Interviewer: What is the target, and where does the binder sit?

Designer: It is a 4Fe-4S dicluster domain-containing protein from a Candidatus Bathyarchaeota archaeon. The site combines helices and loops, with nonpolar side chains among polar groups, and a 74-residue minibinder meets it mainly through a strand and a helix. All structures and binding outcomes here are computed predictions, not measurements.

Interviewer: The target sequence is: MRITVDLNKCIGCGACELACSQKNDGAFRISKARIRVDKGPETILRDKKFAVYVCHQCENAPCILSCPQGALFKDSTTGIVKVDEDKCIGCSLCVQACPYNAIWIDALKGKAFKCQICDQVQPPCVNICPRNALSIGGGE

The starting binder is: GKIIVEKDDKSTTIRAIDKDDDGDEPKVELKIYKNEDGKYSYRLEIYNYKKSKNEKQYELLQLVIEKLKEILNQ

Backbone model:
């Protein structure tokens, strides 16, 4: 279970970033978004395809395997990979381990954060997308 | 909220504002630019954000995006 992206539909508007940060942090701040859209001019020059970074909810999650504090774990009820901020020390090993570049360190808290699918409850990124490029789908 | 659409030679702006626009009220804008290569770029901007108005700001974002859907889908 993860947020699935159809890059052919994406127009790079960034509505998903704003909706995500609003729901999860109560603020419209792209730096707090748990989905990110790369809109750089050089990316546009190649093929007008945008890069979208969001957690893939990996079966054998490299972020869990890399964490020395056990702060990244798979929820026993939902199977969603989550961050326990109380255990997280901000070492960034999970950031380096993620093959999808979908984990970040909160600059103020010093803690890792990532998409947790809004616990499967109406992810605002899916709902806001004007092109329906995002959906909740099967993982692998 | 109220939707305003403005167009000039190079861009289209979709703006959502609260019904009582005193210049301090939340505002969301989406600017659609035609690039030199003929493709379009989209830029969302948030104005006058206040934490106490967070839900109102989100409603304005939704209005802008609904209008964008009309433009994109004809």
């Amino acid at each position: 279970m993860r947020i699935t992206v159809d890059l052919n539909k994406c127009i790079g508007c960034g509505a998903c970033e704003l909706a995500c940060s609003q729901k999860n942090d109560g603020a419209f701040r792209i730096s707090k978004a748990r989905i990110r859209v790369d809109k750089g001019p050089e990316t546009i020059l190649r093929d007008k395809k945008f890069a979208v970074y969001v957690c893939h909810q990996c079966e054998n999650a490299p972020c869990i395997l890399s964490c020395p504090q056990g702060a990244l774990f798979k929820d026993s009820t939902t199977g969603i990979v989550k961050v326990d901020e109380d255990k997280c020390i901000g070492c960034s090993l999970c950031v380096q381990a993620c093959p999808y570049n979908a984990i970040w360190i909160d600059a103020l808290k010093g803690k890792a954060f990532k998409c947790q699918i809004c616990d499967q409850v109406q992810p605002p990124c899916v709902n806001i997308c004007p092109r329906n490029a995002l959906s909740i789908g099967g993982g692998e | 909220g109220k939707i305003i659409v403005e167009k000039d030679d190079k861009s289209t702006t979709i703006r959502a504002i609260d019904k009582d626009d005193d210049g301090d009220e939340p505002k969301v804008e989406l600017k659609i630019y035609k690039n030199e290569d003929g493709k379009y770029s989209y830029r969302l901007e948030i104005y006058n954000y206040k934490k106490s108005k967070n839900e109102k700001q989100y409603e304005l974002l939704q209005l802008v995006i609904e209008k964008l859907k009309e433009i994109l889908n004809q």

Each candidate mutates the best binder so far, the parent sequence, and is compared with it. What does Q57→R do?

Designer: Q57, on the binder's helix, rests against target F28. The mutation is predicted to weaken binding. Arginine keeps that contact, reaches target Q22 and hydrogen-bonds to the backbone of target G26, but binder Y49 loses its own bond to G26. Arginine may simply displace a useful interaction.

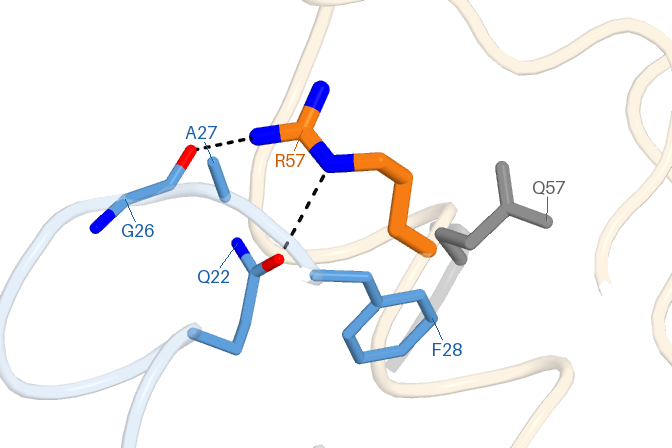
Q57→R beside target Q22, G26, A27 and F28, with the old side chain gray, the new one orange and target residues blue. In every panel, a dashed line is a polar contact in that particular model; the text counts only contacts that most of the models share.

Interviewer: And K39→R?

Designer: Binder K39, on the fourth strand, lies against target K48. Arginine is predicted to strengthen binding and enters the parent sequence. It only grazes target K49, so the contacts don't explain the gain.

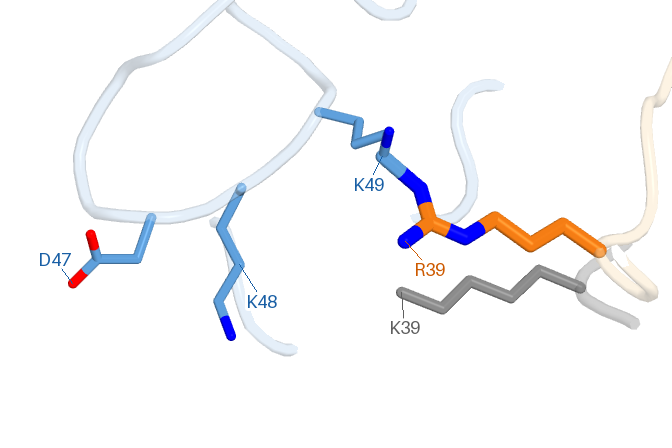
K39→R near target D47, K48 and K49.

Interviewer: What about N35→D/S41→R?

Designer: These sit on the binder's third and fourth strands, and neither has a lasting contact with the target. Together the mutations are predicted to strengthen binding, and both are kept. D35 brushes target E42 and I44, while R41 hydrogen-bonds to the backbone of target P41 and E42. Binder R39 also gains a bond to the backbone of target K48, though binder Y49 leaves target A27. Arginine's long reach and hydrogen-bond donors plausibly suit this loop's carbonyls, but neither mutation can take the credit alone.

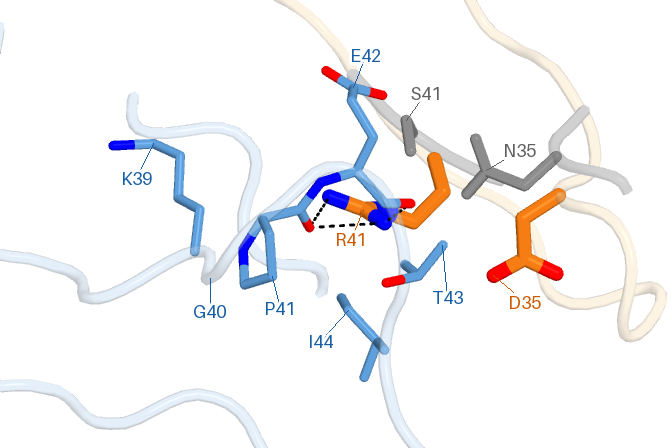
N35→D/S41→R along the target stretch from K39 to I44.

Interviewer: How does Y58→M/L68→K fare?

Designer: Both are on the binder's helix, Y58 against target A19, Q22 and F28, and L68 against target P130. This candidate is predicted to weaken binding greatly. It has no reliable placement on the target, so new contacts can't be read. Removing a broad ring while putting a charge at a nonpolar contact may undermine the helix in two places.

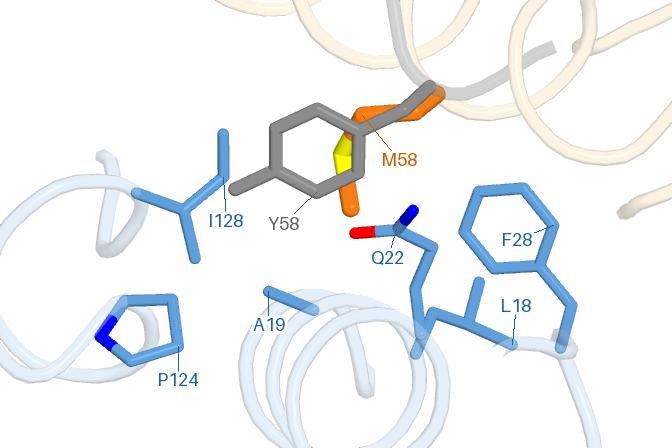
Y58→M amid target L18, A19, Q22, F28, P124 and I128.

Interviewer: What happens with Q57→F?

Designer: The glutamine touches target F28, and replacing it is predicted to weaken binding. Phenylalanine also meets F28, as binder L61 now does, but binder R39 loses its bond to the backbone of target K48. Bringing two aromatic rings together apparently offers too little in return.

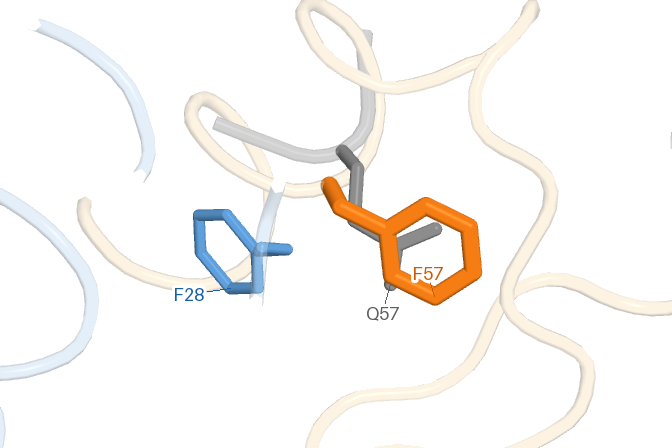
Q57→F next to target F28.

Interviewer: And K69→R/L72→N?

Designer: Near the end of the binder's helix, K69 lies on target P130 and L72 on target R131. The pair is predicted to weaken binding sharply. R69 keeps P130 and adds hydrogen bonds to the backbone of target N127 and C129, but N72 hardly reaches R131. Binder R39 also trades its bond to target K48 for contact with target R46. Losing leucine's packing along the target arginine may be the cost, though this candidate can't separate the two mutations.

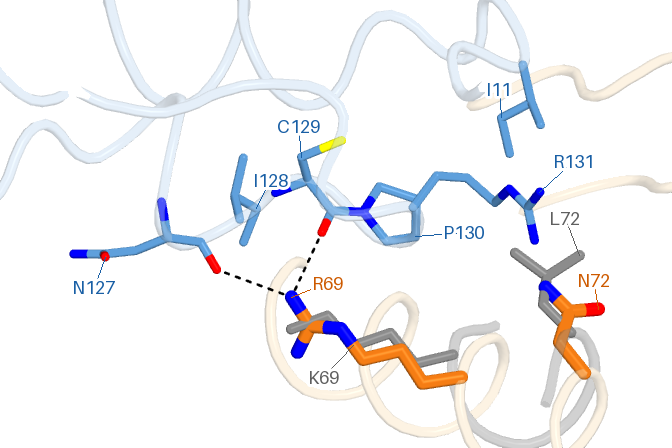
K69→R/L72→N with target I11 and N127 through R131.

Interviewer: What comes of I65→L/K69→Y?

Designer: Binder I65 nestles among target A15, I128 and P130, and binder K69 also touches P130. Binding is predicted to weaken greatly. Leucine keeps the same partners, while tyrosine only skims target P130 and N132. Binder R39 and R41 lose their bonds to the backbone of target K48 and E42, respectively. Either altered branching at 65 or poorer packing at 69 could shift how the binder sits.

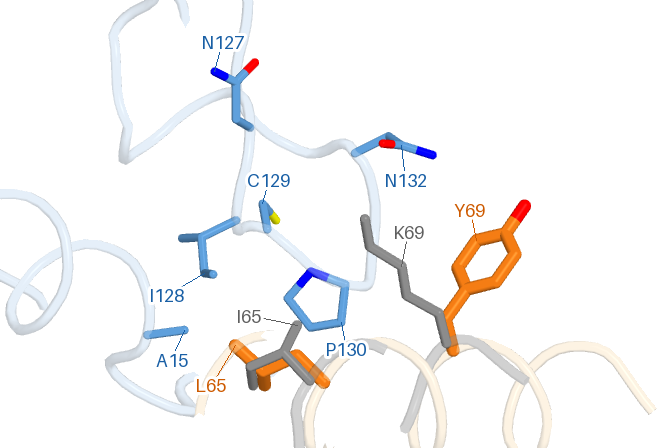
I65→L/K69→Y near target A15, I128, P130 and N132.

Interviewer: How about Y58→R/L61→V?

Designer: Y58 covers target A19, Q22 and F28, and L61, a helical turn away, touches target L18 and I128. These mutations are predicted to weaken binding severely, and no dependable bound arrangement emerges. A charge beside a shortened side chain probably covers this largely nonpolar patch poorly.

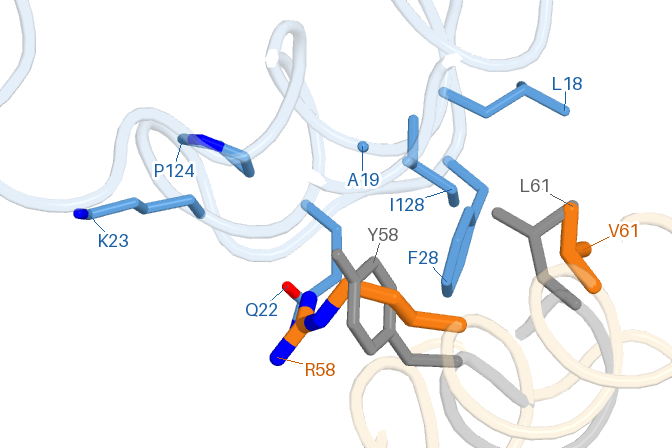
Y58→R/L61→V laid onto the parent's pose, near target L18, A19, Q22, F28 and I128.

Interviewer: And N54→H/I65→F?

Designer: On the binder's helix, N54 meets target Q22, and I65 meets target A15, I128 and P130. Here too binding is predicted to weaken greatly, with the binder's position left uncertain. Phenylalanine may be too bulky for the space isoleucine fills, although histidine could contribute.

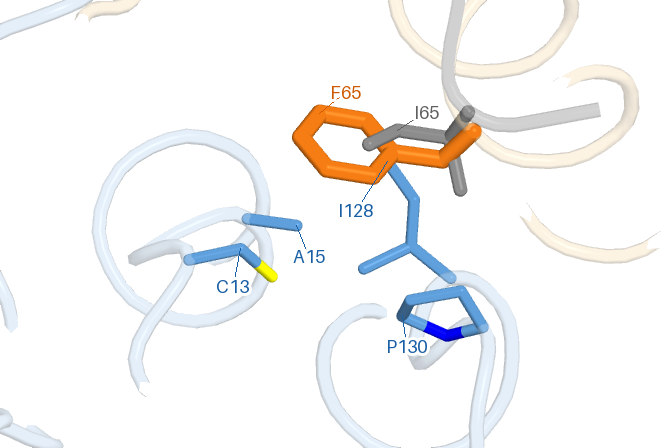
I65→F among target C13, A15, I128 and P130.

Interviewer: What does L68→I do?

Designer: Binder L68 leans on target P130. Its isomer is predicted to weaken binding. Isoleucine still touches P130, and binder L61 gains target F28, but binder R41 loses its bond to the backbone of target E42. With size and nonpolar character unchanged, shape is the likely issue: isoleucine branches nearer the backbone and tends to suit a helix less well.

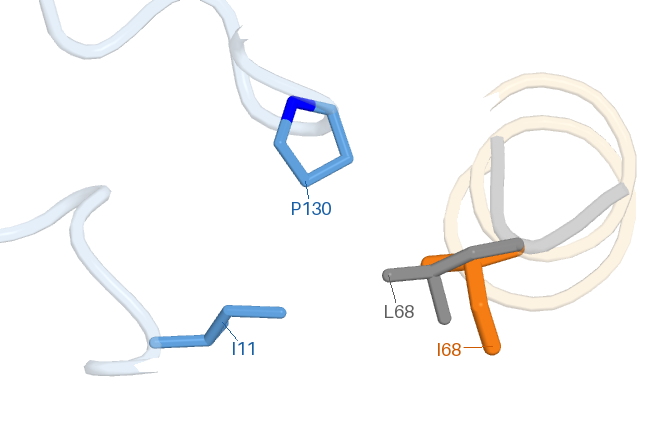
L68→I beside target I11 and P130.

Interviewer: What about E36→K/L44→I?

Designer: E36, in a binder loop, has no regular target partner, while L44, on the fourth strand, touches target A15 and L18. This candidate is predicted to strengthen binding and becomes the parent sequence. K36 has only glancing contact with target E42 and T43. Binder I44 keeps leucine's partners and adds target C13. Isoleucine favors strands and may fit this surface better, while lysine may relieve repulsion from target E42. Either or both could account for the gain.

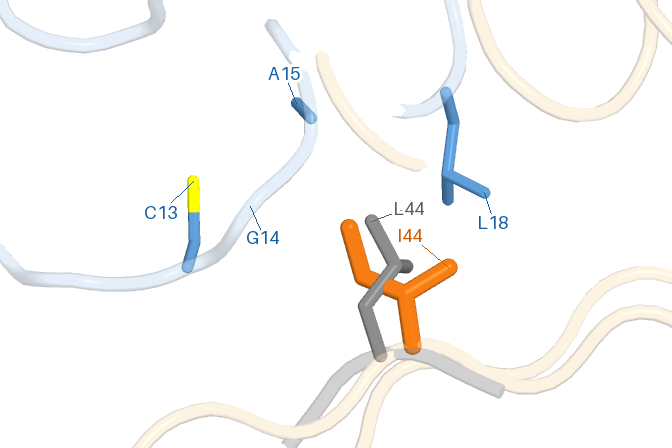
L44→I with target C13, G14, A15 and L18.

Interviewer: How does Q57→F fare on this parent sequence?

Designer: Binder Q57 still rests on target F28, and the mutation is again predicted to weaken binding. F57 and binder L61 both contact F28, and binder Y49 switches its hydrogen bond from the backbone of target G26 to that of F28. Binder I46 loses target L18, and binder R39 its bond to target L45. In both backgrounds, the ring seems to disturb contacts elsewhere.

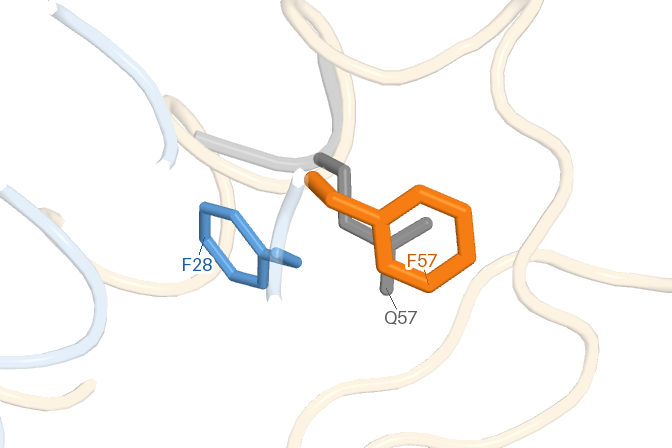
Q57→F alongside target F28.

Interviewer: And L68→Q?

Designer: Replacing this leucine, which sits on target P130, is predicted to weaken binding substantially. Glutamine still reaches the proline, but hydrogen bonds vanish between binder Y33, R39 and R41 and target E42, L45 and P41, respectively. A polar amide is probably a poor partner for proline's hydrocarbon ring. Given the smaller loss with isoleucine, both nonpolar character and shape appear to matter.

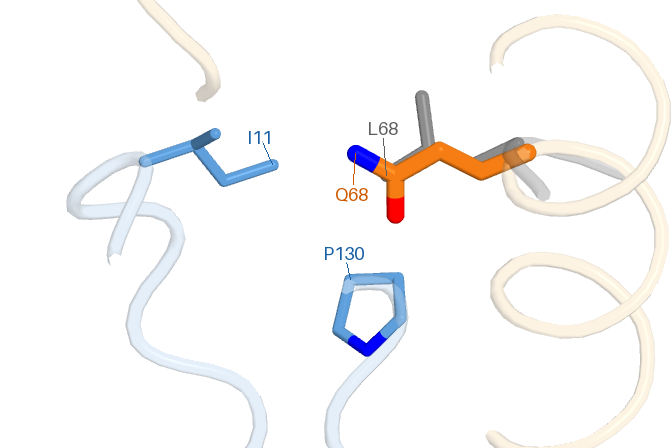
L68→Q near target I11 and P130.

Interviewer: What happens with I46→M/L72→E?

Designer: I46, on the binder's fourth strand, touches target L18 and F28, and binder L72 lies along target R131. The combination is predicted to weaken binding. Methionine keeps both partners, glutamate forms a salt bridge with R131, and binder Y42 gains a hydrogen bond to it as well. Those polar gains may not repay the loss of leucine's nonpolar surface or the cost of holding a flexible methionine still.

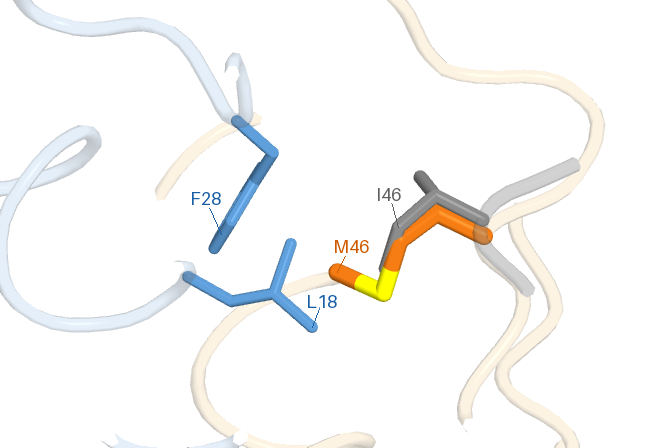
I46→M beside target L18 and F28.

Interviewer: How about K7→R/K69→R?

Designer: K7, on the binder's first strand, makes no consistent target contact, and K69 touches target P130. Predicted binding is essentially unchanged, so the parent sequence stays. R7 finds no steady partner either. R69 keeps P130 and hydrogen-bonds to the backbone of target N127, I128 and C129, perhaps merely replacing bonds to water. This points toward L72→N as the likelier cause of the loss with K69→R/L72→N.

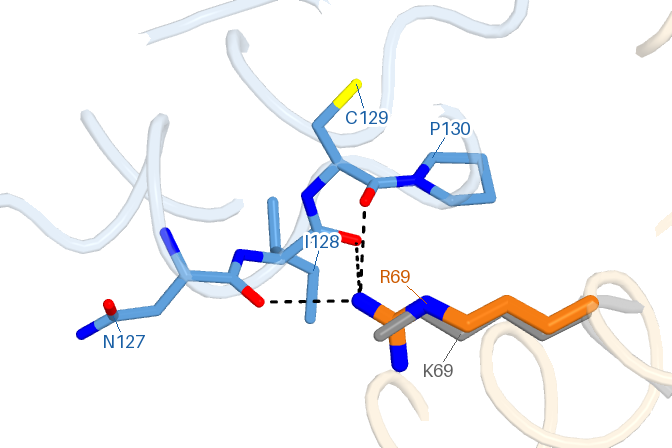
K69→R with target N127, I128, C129 and P130.

Interviewer: And Y58→W/K69→R?

Designer: In this parent sequence, Y58 contacts target A19, Q22, F28 and I128, with K69 on target P130. Binding is predicted to stay about level, and neither mutation is kept. Tryptophan retains tyrosine's partners, and R69 makes the same backbone bonds as just before. Position 58 seems to accept another large aromatic ring.

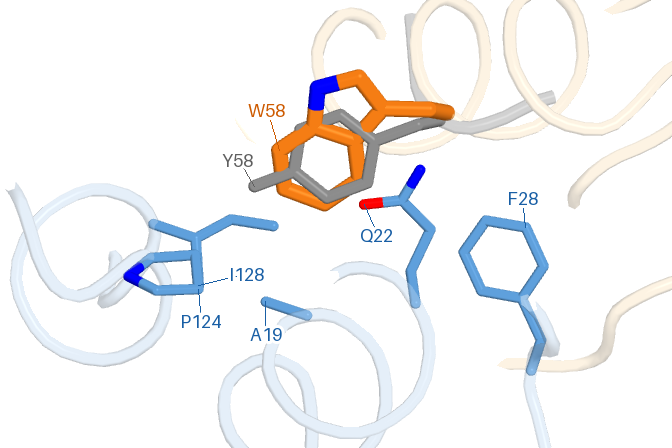
Y58→W amid target A19, Q22, F28, P124 and I128.

Interviewer: What does I44→V/I65→V do?

Designer: Binder I44 touches target C13, A15 and L18, and binder I65 touches target A15, I128 and P130. Shortening both is predicted to weaken binding greatly. V44 keeps A15 and L18 but exchanges packing on C13 for a hydrogen bond between backbones, and V65 no longer reaches A15. Among other shifts, binder Y58 loses target F28, and binder Y33 and R41 lose bonds to target E42 and P41. Each valine lacks just one carbon, but together they probably leave the space around A15 underfilled.

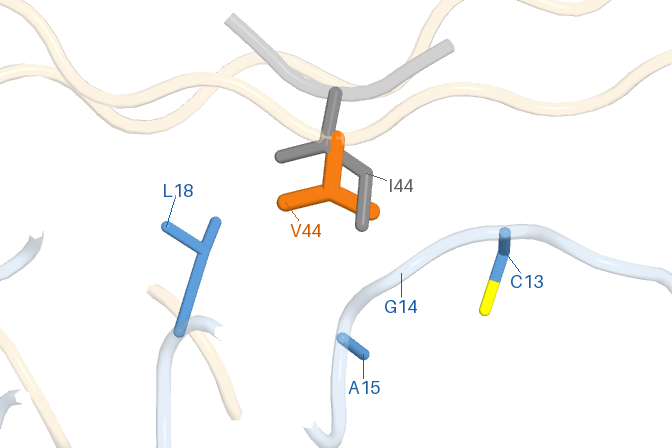
I44→V near target C13, G14, A15 and L18.

Interviewer: What about E55→G/I65→M?

Designer: E55, on the binder's helix, hydrogen-bonds to target Q22, while I65 sits among target A15, I128 and P130. The prediction is that binding weakens. Glycine loses the bond and scarcely contacts Q22, whereas methionine keeps isoleucine's partners. Binder Y58 and L61 gain target K23 and F28, but binder I46 and Y49 stop packing against target L18 and F28. The missing bond, a helix loosened by glycine or methionine's different shape could each be responsible.

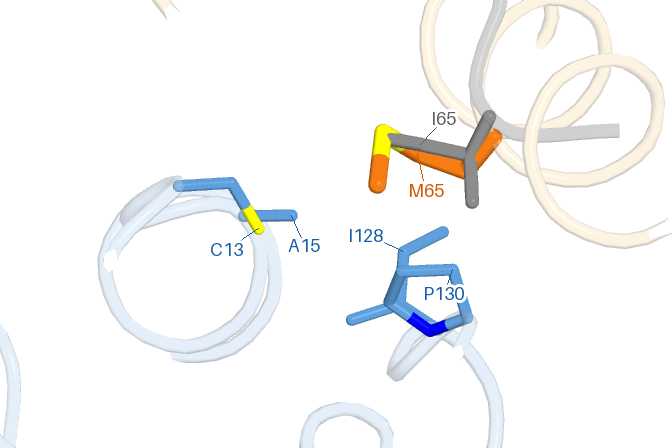
I65→M among target C13, A15, I128 and P130.

Interviewer: Which design comes out best overall?

Designer: The one carrying N35→D/E36→K/K39→R/S41→R/L44→I. It is predicted to bind far more strongly than the start, and its interface is modelled with confidence.

Its sequence is: GKIIVEKDDKSTTIRAIDKDDDGDEPKVELKIYKDKDGRYRYRIEIYNYKKSKNEKQYELLQLVIEKLKEILNQ

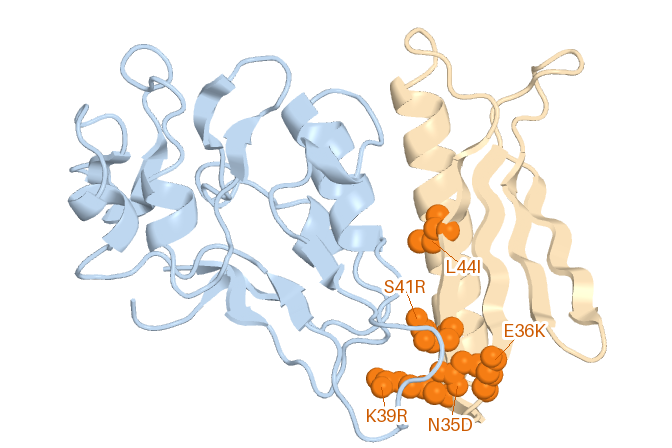
The whole final complex, with the target pale blue, the binder pale orange and the side chains that differ from the start as orange spheres.

Interviewer: So what does this target want from a binder?

Designer: The predictions favor a closely fitted nonpolar core over target A15, L18, F28, I128 and P130. On the binder, that means isoleucine at 44, 46 and 65, leucine at 61 and 68, and a large aromatic ring at 58. Around it, binder Y42 covers target I11 and C13, binder Y49 bonds to the backbone of target G26, and binder L72 lies along target R131. They also favor arginines at binder 39 and 41, which reach the backbone of the target loop from K39 to K48. Much of this rests on paired mutations, and only K39→R shows a gain by itself.

The predictions disfavor arginine or phenylalanine at binder 57, and glutamine or isoleucine at 68. Candidates that shrink the core, reshape 65, remove the ring at 58 or make 72 polar also fare poorly. An extra hydrogen bond or salt bridge near the helix's end brings no predicted gain in these candidates, so preserving the nonpolar fit comes first.